Side-chain replacements in a nanobody against an Hpt domain

The target was an Hpt domain-containing protein from an uncultured Desulfovibrio species: MGEHFLDVKEALPRVGGNETLYRKLLGTFMEDERETAVQVEGALRNDDRDTAWKLVHNLKGAAANLGAKPLASAAFELEMAIRAGADTAALLGRFSRTLTDTLVAMATYRSA

The starting nanobody was: EVQLVESGGGLVQAGGSLRLSCVASGIISSNHVMAWYRQPPGNERDWVATIIGGDLNYADSVKGRFTVSRDNAKNTLYLQMNSLEPEDTATYYCWDFRHNIWGQGTLVTVSS

Structure prediction before any mutation:
Amino acid sequence: MGEHFLDVKEALPRVGGNETLYRKLLGTFMEDERETAVQVEGALRNDDRDTAWKLVHNLKGAAANLGAKPLASAAFELEMAIRAGADTAALLGRFSRTLTDTLVAMATYRSA
Amino acid sequence: EVQLVESGGGLVQAGGSLRLSCVASGIISSNHVMAWYRQPPGNERDWVATIIGGDLNYADSVKGRFTVSRDNAKNTLYLQMNSLEPEDTATYYCWDFRHNIWGQGTLVTVSS
Repeated sequence: MGEHFLDVKEALPRVGGNETLYRKLLGTFMEDERETAVQVEGALRNDDRDTAWKLVHNLKGAAANLGAKPLASAAFELEMAIRAGADTAALLGRFSRTLTDTLVAMATYRSA
Repeated sequence: EVQLVESGGGLVQAGGSLRLSCVASGIISSNHVMAWYRQPPGNERDWVATIIGGDLNYADSVKGRFTVSRDNAKNTLYLQMNSLEPEDTATYYCWDFRHNIWGQGTLVTVSS
């Protein structure tokens, strides 16, 4: 089930198969993005759509590079809704849950 | 908006040295993850080196010959390439992990 949230086989070639480096990148992502869903919610609540979009857009790129495909997909849908001025409540909920599950999968991989 | 511009490529004889630069338009923090990749003619893009904070990581093929560093005051990532071999011939690309952005590349040609 962790493989659903994190496709290590797809991601490792991007770093030359270096598992130690991949684990370091996972740790960096976890540290940088742990609070991102809360920050996005706060930005949207303050009608700061530009900040919300930047946070989600940046997370999407990093998630894709690490093989976190469900998270990258959830981020893509949320950033599109933010940019379009559409309702974001359901997409933010899904983004937040997917981020939580992805961070668990990353932590599990790092400690294995 | 972040943009990356590589420079410093050129023609050099085997055994020689080159220093590549990658200037980022935007703020690069000390924890910013950046990397160098290279694409030999007719081949896939290969990982060369990554800097994560003060942690330096290298592909086996370049260890001891290449050094990655950065100057945060100049928003610049460097790749010092020593003891160059013809097999180092490639277009060298700078990569920013958080934004998933690549530079345009700078060509390095190593002749016998």

Residues are numbered sequentially along each chain, without an antibody numbering scheme. All structures and binding changes described here were predicted by computation, and none was observed experimentally.

The site was mostly helical. Its hydrophobic residues V15, L21, L25, A62 and L66 met the nanobody's V33 in CDR1, framework W47, T50, I52 and N57 in CDR2, and F97 in CDR3. Nanobody D55 formed a salt bridge with target K24, and nanobody R98 with target D32 and E33. Each design was built on and compared with the best so far, called the template.

The first design replaced D with Q at position 55, which was predicted to be neutral. The salt bridge to target K24 became a hydrogen bond, while nanobody R98 lost its bridge to target E33. An uncharged partner apparently sufficed for the lysine, but the template was kept.

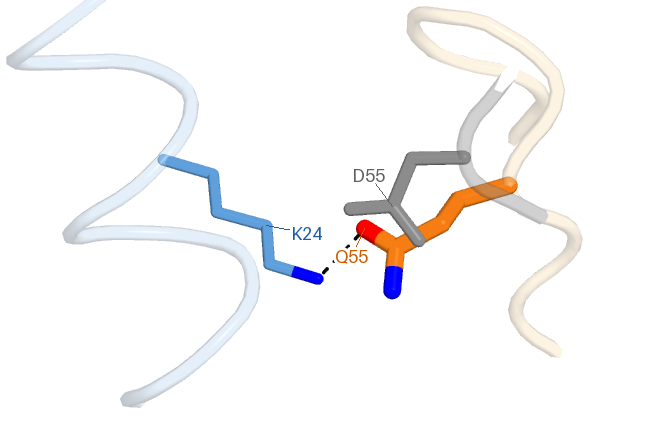
D to Q at position 55 beside target K24, with the old side chain gray, the new one orange and target residues blue. Only one of the repeated predictions is pictured each time, with dashes for its possible hydrogen bonds; the text counts only contacts that most of the models share.

Replacing I with W at position 52 and R with Q at position 98 was predicted to be strongly deleterious. No reliable binding arrangement emerged. The pair put a bulky ring where isoleucine had rested on target K24 and L25, and removed the charge facing target D32 and E33. Either could have been responsible.

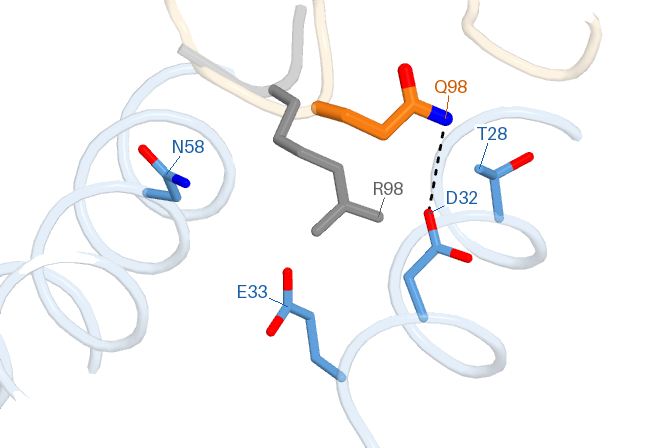
R to Q at position 98, with target T28, D32, E33 and N58.

With W to N at position 95, in CDR3, the modelled interaction got stronger, and this design became the template. The tryptophan had lain against target N65, whereas the asparagine made no lasting contact. Nanobody H99 gained contact with target N58, and nanobody N100 lost its hydrogen bond to target N65. These shifts did not clearly explain the gain.

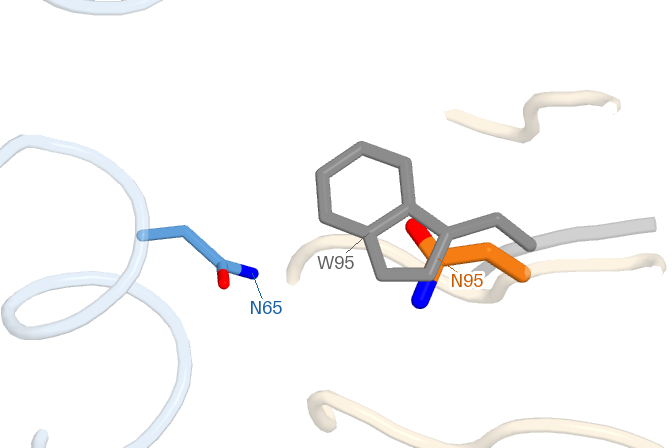
W to N at position 95, with target N65.

The next design combined N to K at position 31 with H to A at position 32, and predicted affinity stayed about level. Neither CDR1 position touched the target consistently, before or after, which probably explained the tolerance. The pair was not retained.

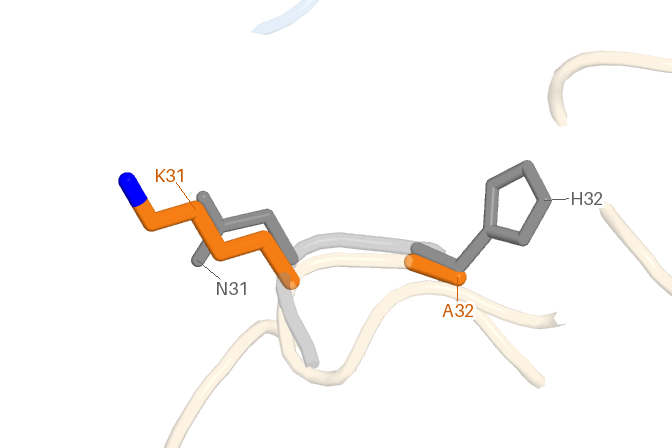
N to K at position 31 and H to A at position 32, with no target residue close enough to draw.

A design with T to N at position 50 and D to S at position 55 came out far behind in the prediction. The nanobody could not be placed with confidence. A more polar amide may have suited target L21 less well than threonine with its methyl group, and serine could not form a salt bridge with target K24, but the effects were not separable.

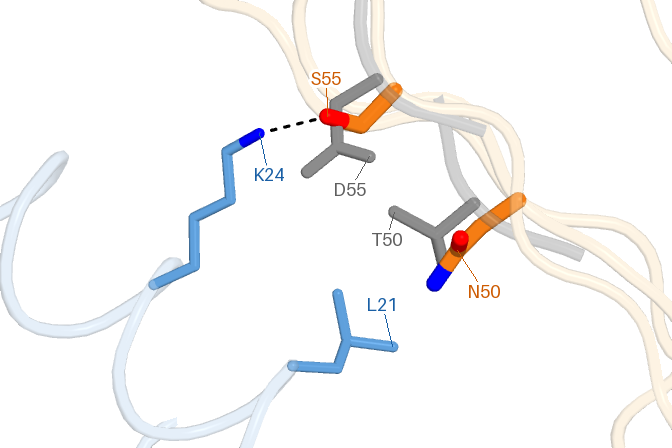
T to N at position 50 and D to S at position 55, with target L21 and K24.

Together, F to E at position 97 and R to G at position 98 were predicted to weaken binding greatly. Again the docking was uncertain. The phenylalanine had sat against target L25, A62, N65 and L66, a largely nonpolar setting in which a carboxylate would be costly to bury. Glycine also offered nothing to target D32 and E33, so both replacements were plausible causes.

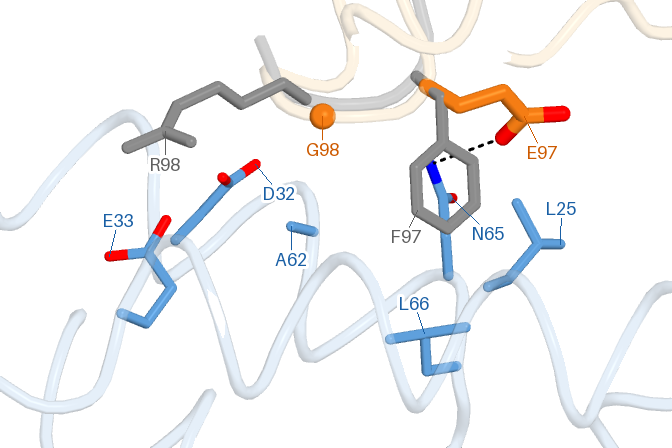
F to E at position 97 and R to G at position 98, with target L25, D32, E33, A62, N65 and L66.

Predicted affinity fell sharply with I to P at position 52 and D to Y at position 55. The model gave no dependable complex to inspect. In the template, the isoleucine covered target L21 and L25 and the aspartate paired with target K24. Proline may have distorted CDR2, or tyrosine may have fitted poorly beside the lysine.

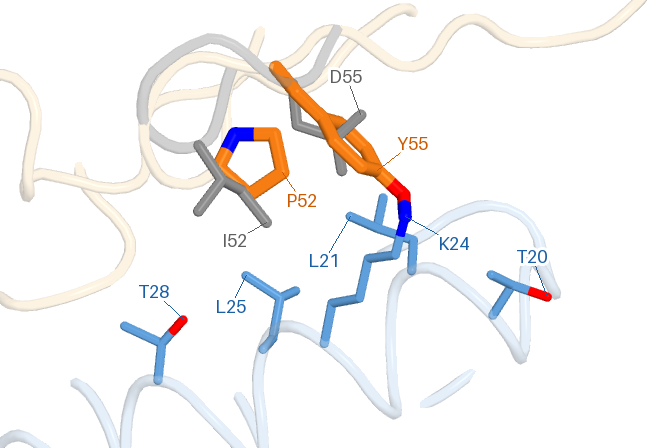
I to P at position 52 and D to Y at position 55, with target T20, L21, K24, L25 and T28.

For D to N at position 55 with N to A at position 57, the modelled interaction got weaker. Alanine still touched target L21, but the new asparagine only grazed target K24. Since glutamine had been tolerated at 55, loss of close contact seemed a likelier cause than loss of charge alone, although the alanine may also have contributed.

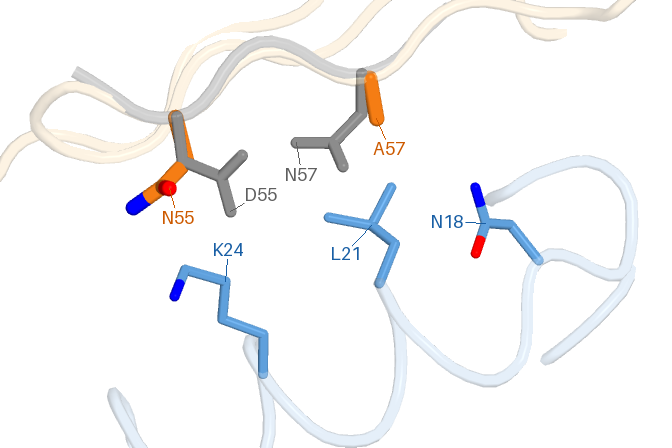
D to N at position 55 and N to A at position 57, with target N18, L21 and K24.

The combination of V to I at position 33 and D to P at position 55 was predicted to be deleterious. The longer isoleucine reached target T28 as well as L25, and nanobody I52 gained contact with target K24. Proline, however, hardly met that lysine and could not accept a side-chain hydrogen bond from it, a loss that may have outweighed the added packing.

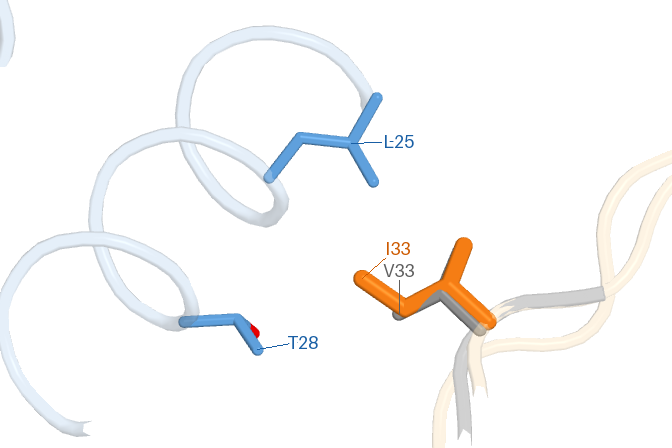
V to I at position 33, with target L25 and T28.

On its own, F to L at position 97 came out far behind in the prediction. Leucine kept the packing and backbone hydrogen bond with target N65 but lost target L25, A62 and L66. New contact between nanobody W47 and target R14 did not compensate. Hydrophobic character alone was apparently insufficient, and this patch seemed to need the reach and flat face of the ring.

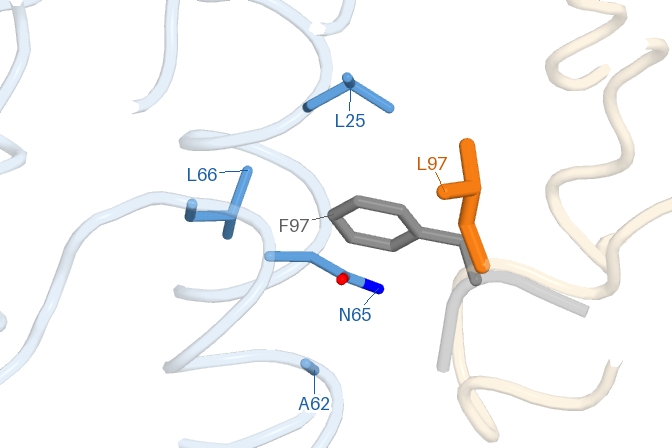
F to L at position 97, with target L25, A62, N65 and L66.

Replacing T with W at position 50 was predicted to weaken binding severely. Threonine had touched target L21, and tryptophan extended to target V15 and L25 as well, while nanobody V33 lost its contact with L25. The large ring probably crowded an already fitted surface, so wider contact did not mean a better fit.

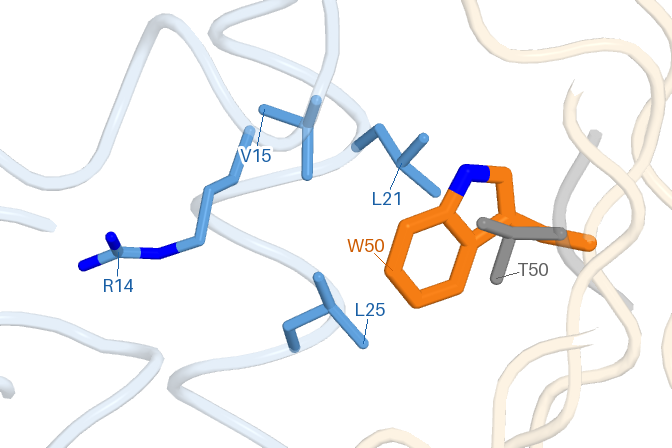
T to W at position 50, with target R14, V15, L21 and L25.

H to K at position 99 left predicted affinity essentially unchanged. Lysine lay against target N58 as histidine had, but without the hydrogen bond, suggesting that this bond contributed little. The template kept its histidine.

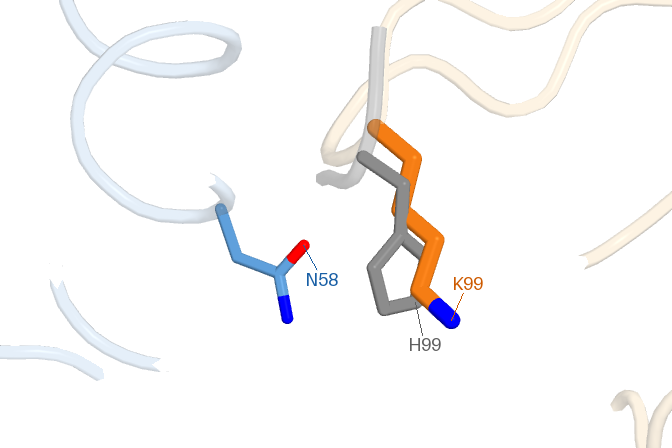
H to K at position 99, with target N58.

With N to F at position 57, predicted affinity rose, and the design became the template. Asparagine had touched only target L21, whereas the ring spread across target T20, L21 and K24. Nanobody I52 also gained contact with K24, while nanobody H99 lost its hydrogen bond to target N58. The gain probably came from covering the leucine and the nonpolar parts of the threonine and lysine.

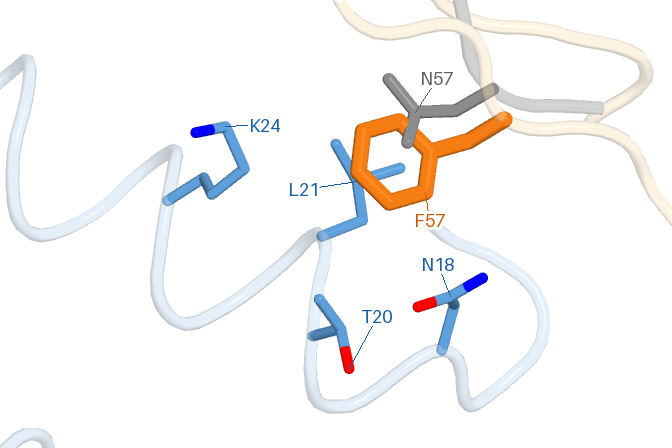
N to F at position 57, with target N18, T20, L21 and K24.

V to P at position 33 was predicted to be neutral. Proline kept the contact with target L25 and added target T28. As with isoleucine earlier, reaching T28 brought no evident reward, and valine stayed.

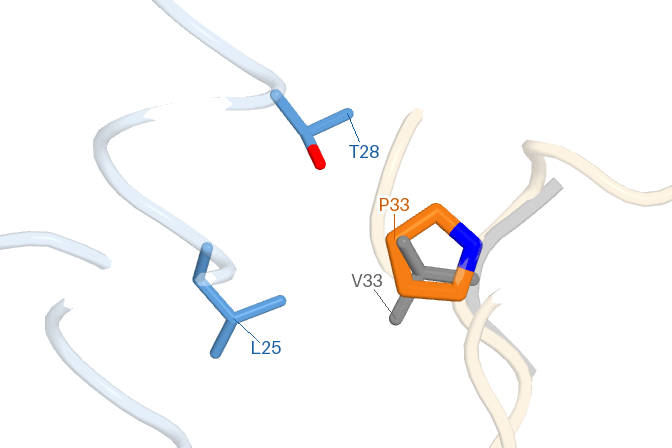
V to P at position 33, with target L25 and T28.

A design pairing H to A at position 32 with N to W at position 95 came out ahead in the prediction and became the template. Alanine made no lasting target contact. The restored tryptophan again lay against target N65, while nanobody F97 lost its packing there and nanobody V33 lost target L25. Removing this tryptophan had helped earlier, so its value may have depended on its surroundings, now including A32 and F57. Neither replacement could be credited alone.

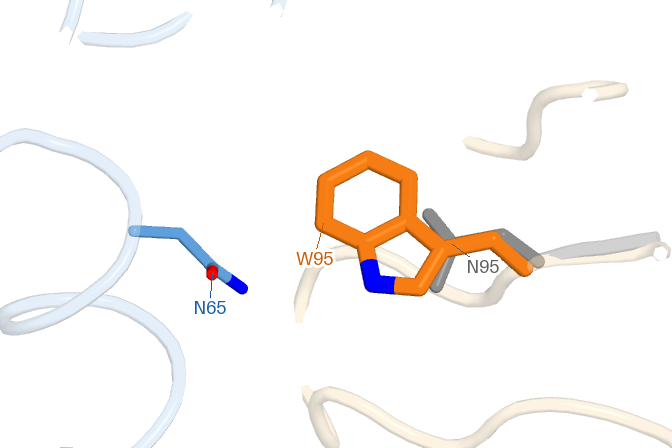
N to W at position 95, with target N65.

F to L at position 57 was predicted to weaken binding. Leucine still covered target T20 and L21 but no longer reached target K24. Elsewhere, nanobody I52 gained target L21, F97 gained target F29, and W47 lost target G16. The result suggested that the ring's contact along the lysine mattered.

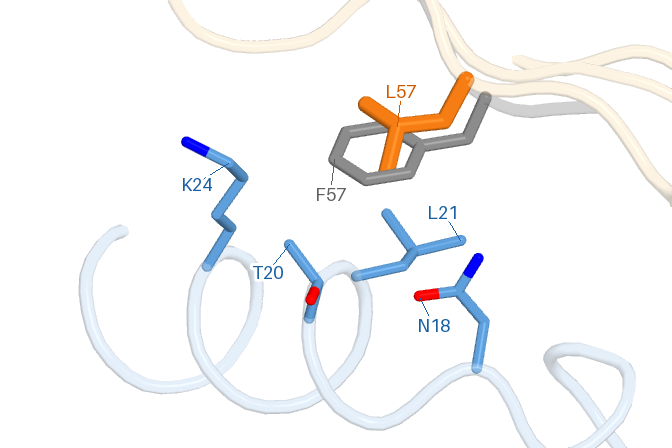
F to L at position 57, with target N18, T20, L21 and K24.

With F to D at position 57, the modelled interaction got much weaker. Aspartate formed a salt bridge with target K24 and touched target L21, as nanobody I52 now did, but it gave up the packing on target T20 and K24. An exposed ion pair was probably a poor exchange for broad nonpolar cover.

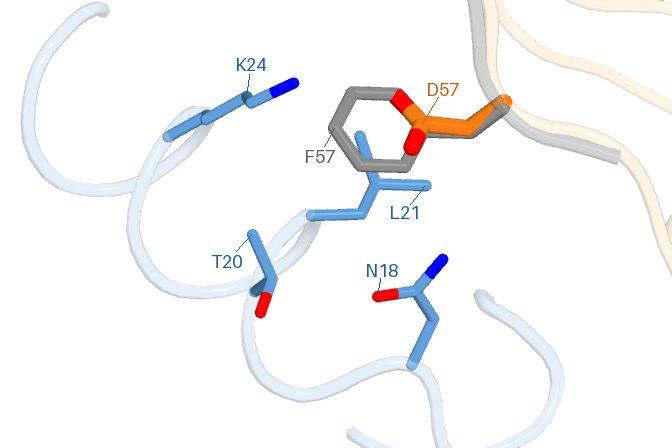
F to D at position 57, with target N18, T20, L21 and K24.

The best design overall carried H to A at position 32 and N to F at position 57, with the original W restored at 95. It came out far ahead of the start in the prediction, with a confidently modelled interface: EVQLVESGGGLVQAGGSLRLSCVASGIISSNAVMAWYRQPPGNERDWVATIIGGDLFYADSVKGRFTVSRDNAKNTLYLQMNSLEPEDTATYYCWDFRHNIWGQGTLVTVSS

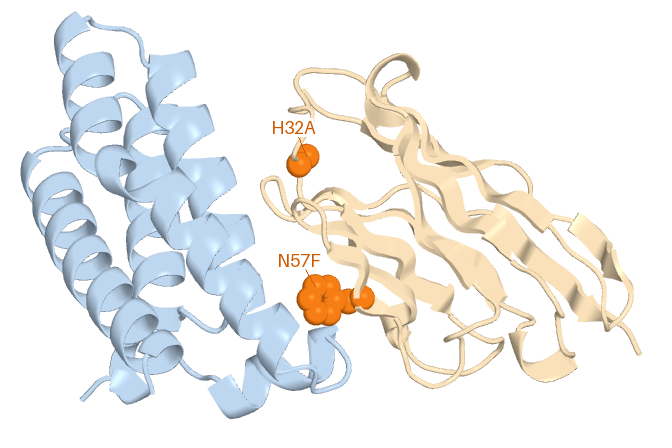
The final complex, with the target pale blue, the nanobody pale orange and side chains differing from the start as orange spheres.

The predictions favored aromatic rings at two nanobody positions: F57 across target T20, L21 and K24, and F97 against target L25 and L66. Leucine fell short at both. A compact residue suited position 50, beside target L21. I52 on target K24 and L25, and R98 facing target D32 and E33, were best kept, although they were replaced only in pairs. Position 55 appeared to need a polar side chain able to reach target K24, such as D or Q. Nanobody Y37, W47 and N100 also contacted the target but were never varied. Positions 31, 32, 33 and 99 tolerated the replacements tried, and the preference at 95 seemed to depend on context. The predictions argued against bulk at 50, acidic residues on the nonpolar patches, and any replacement that left target K24 without a polar partner.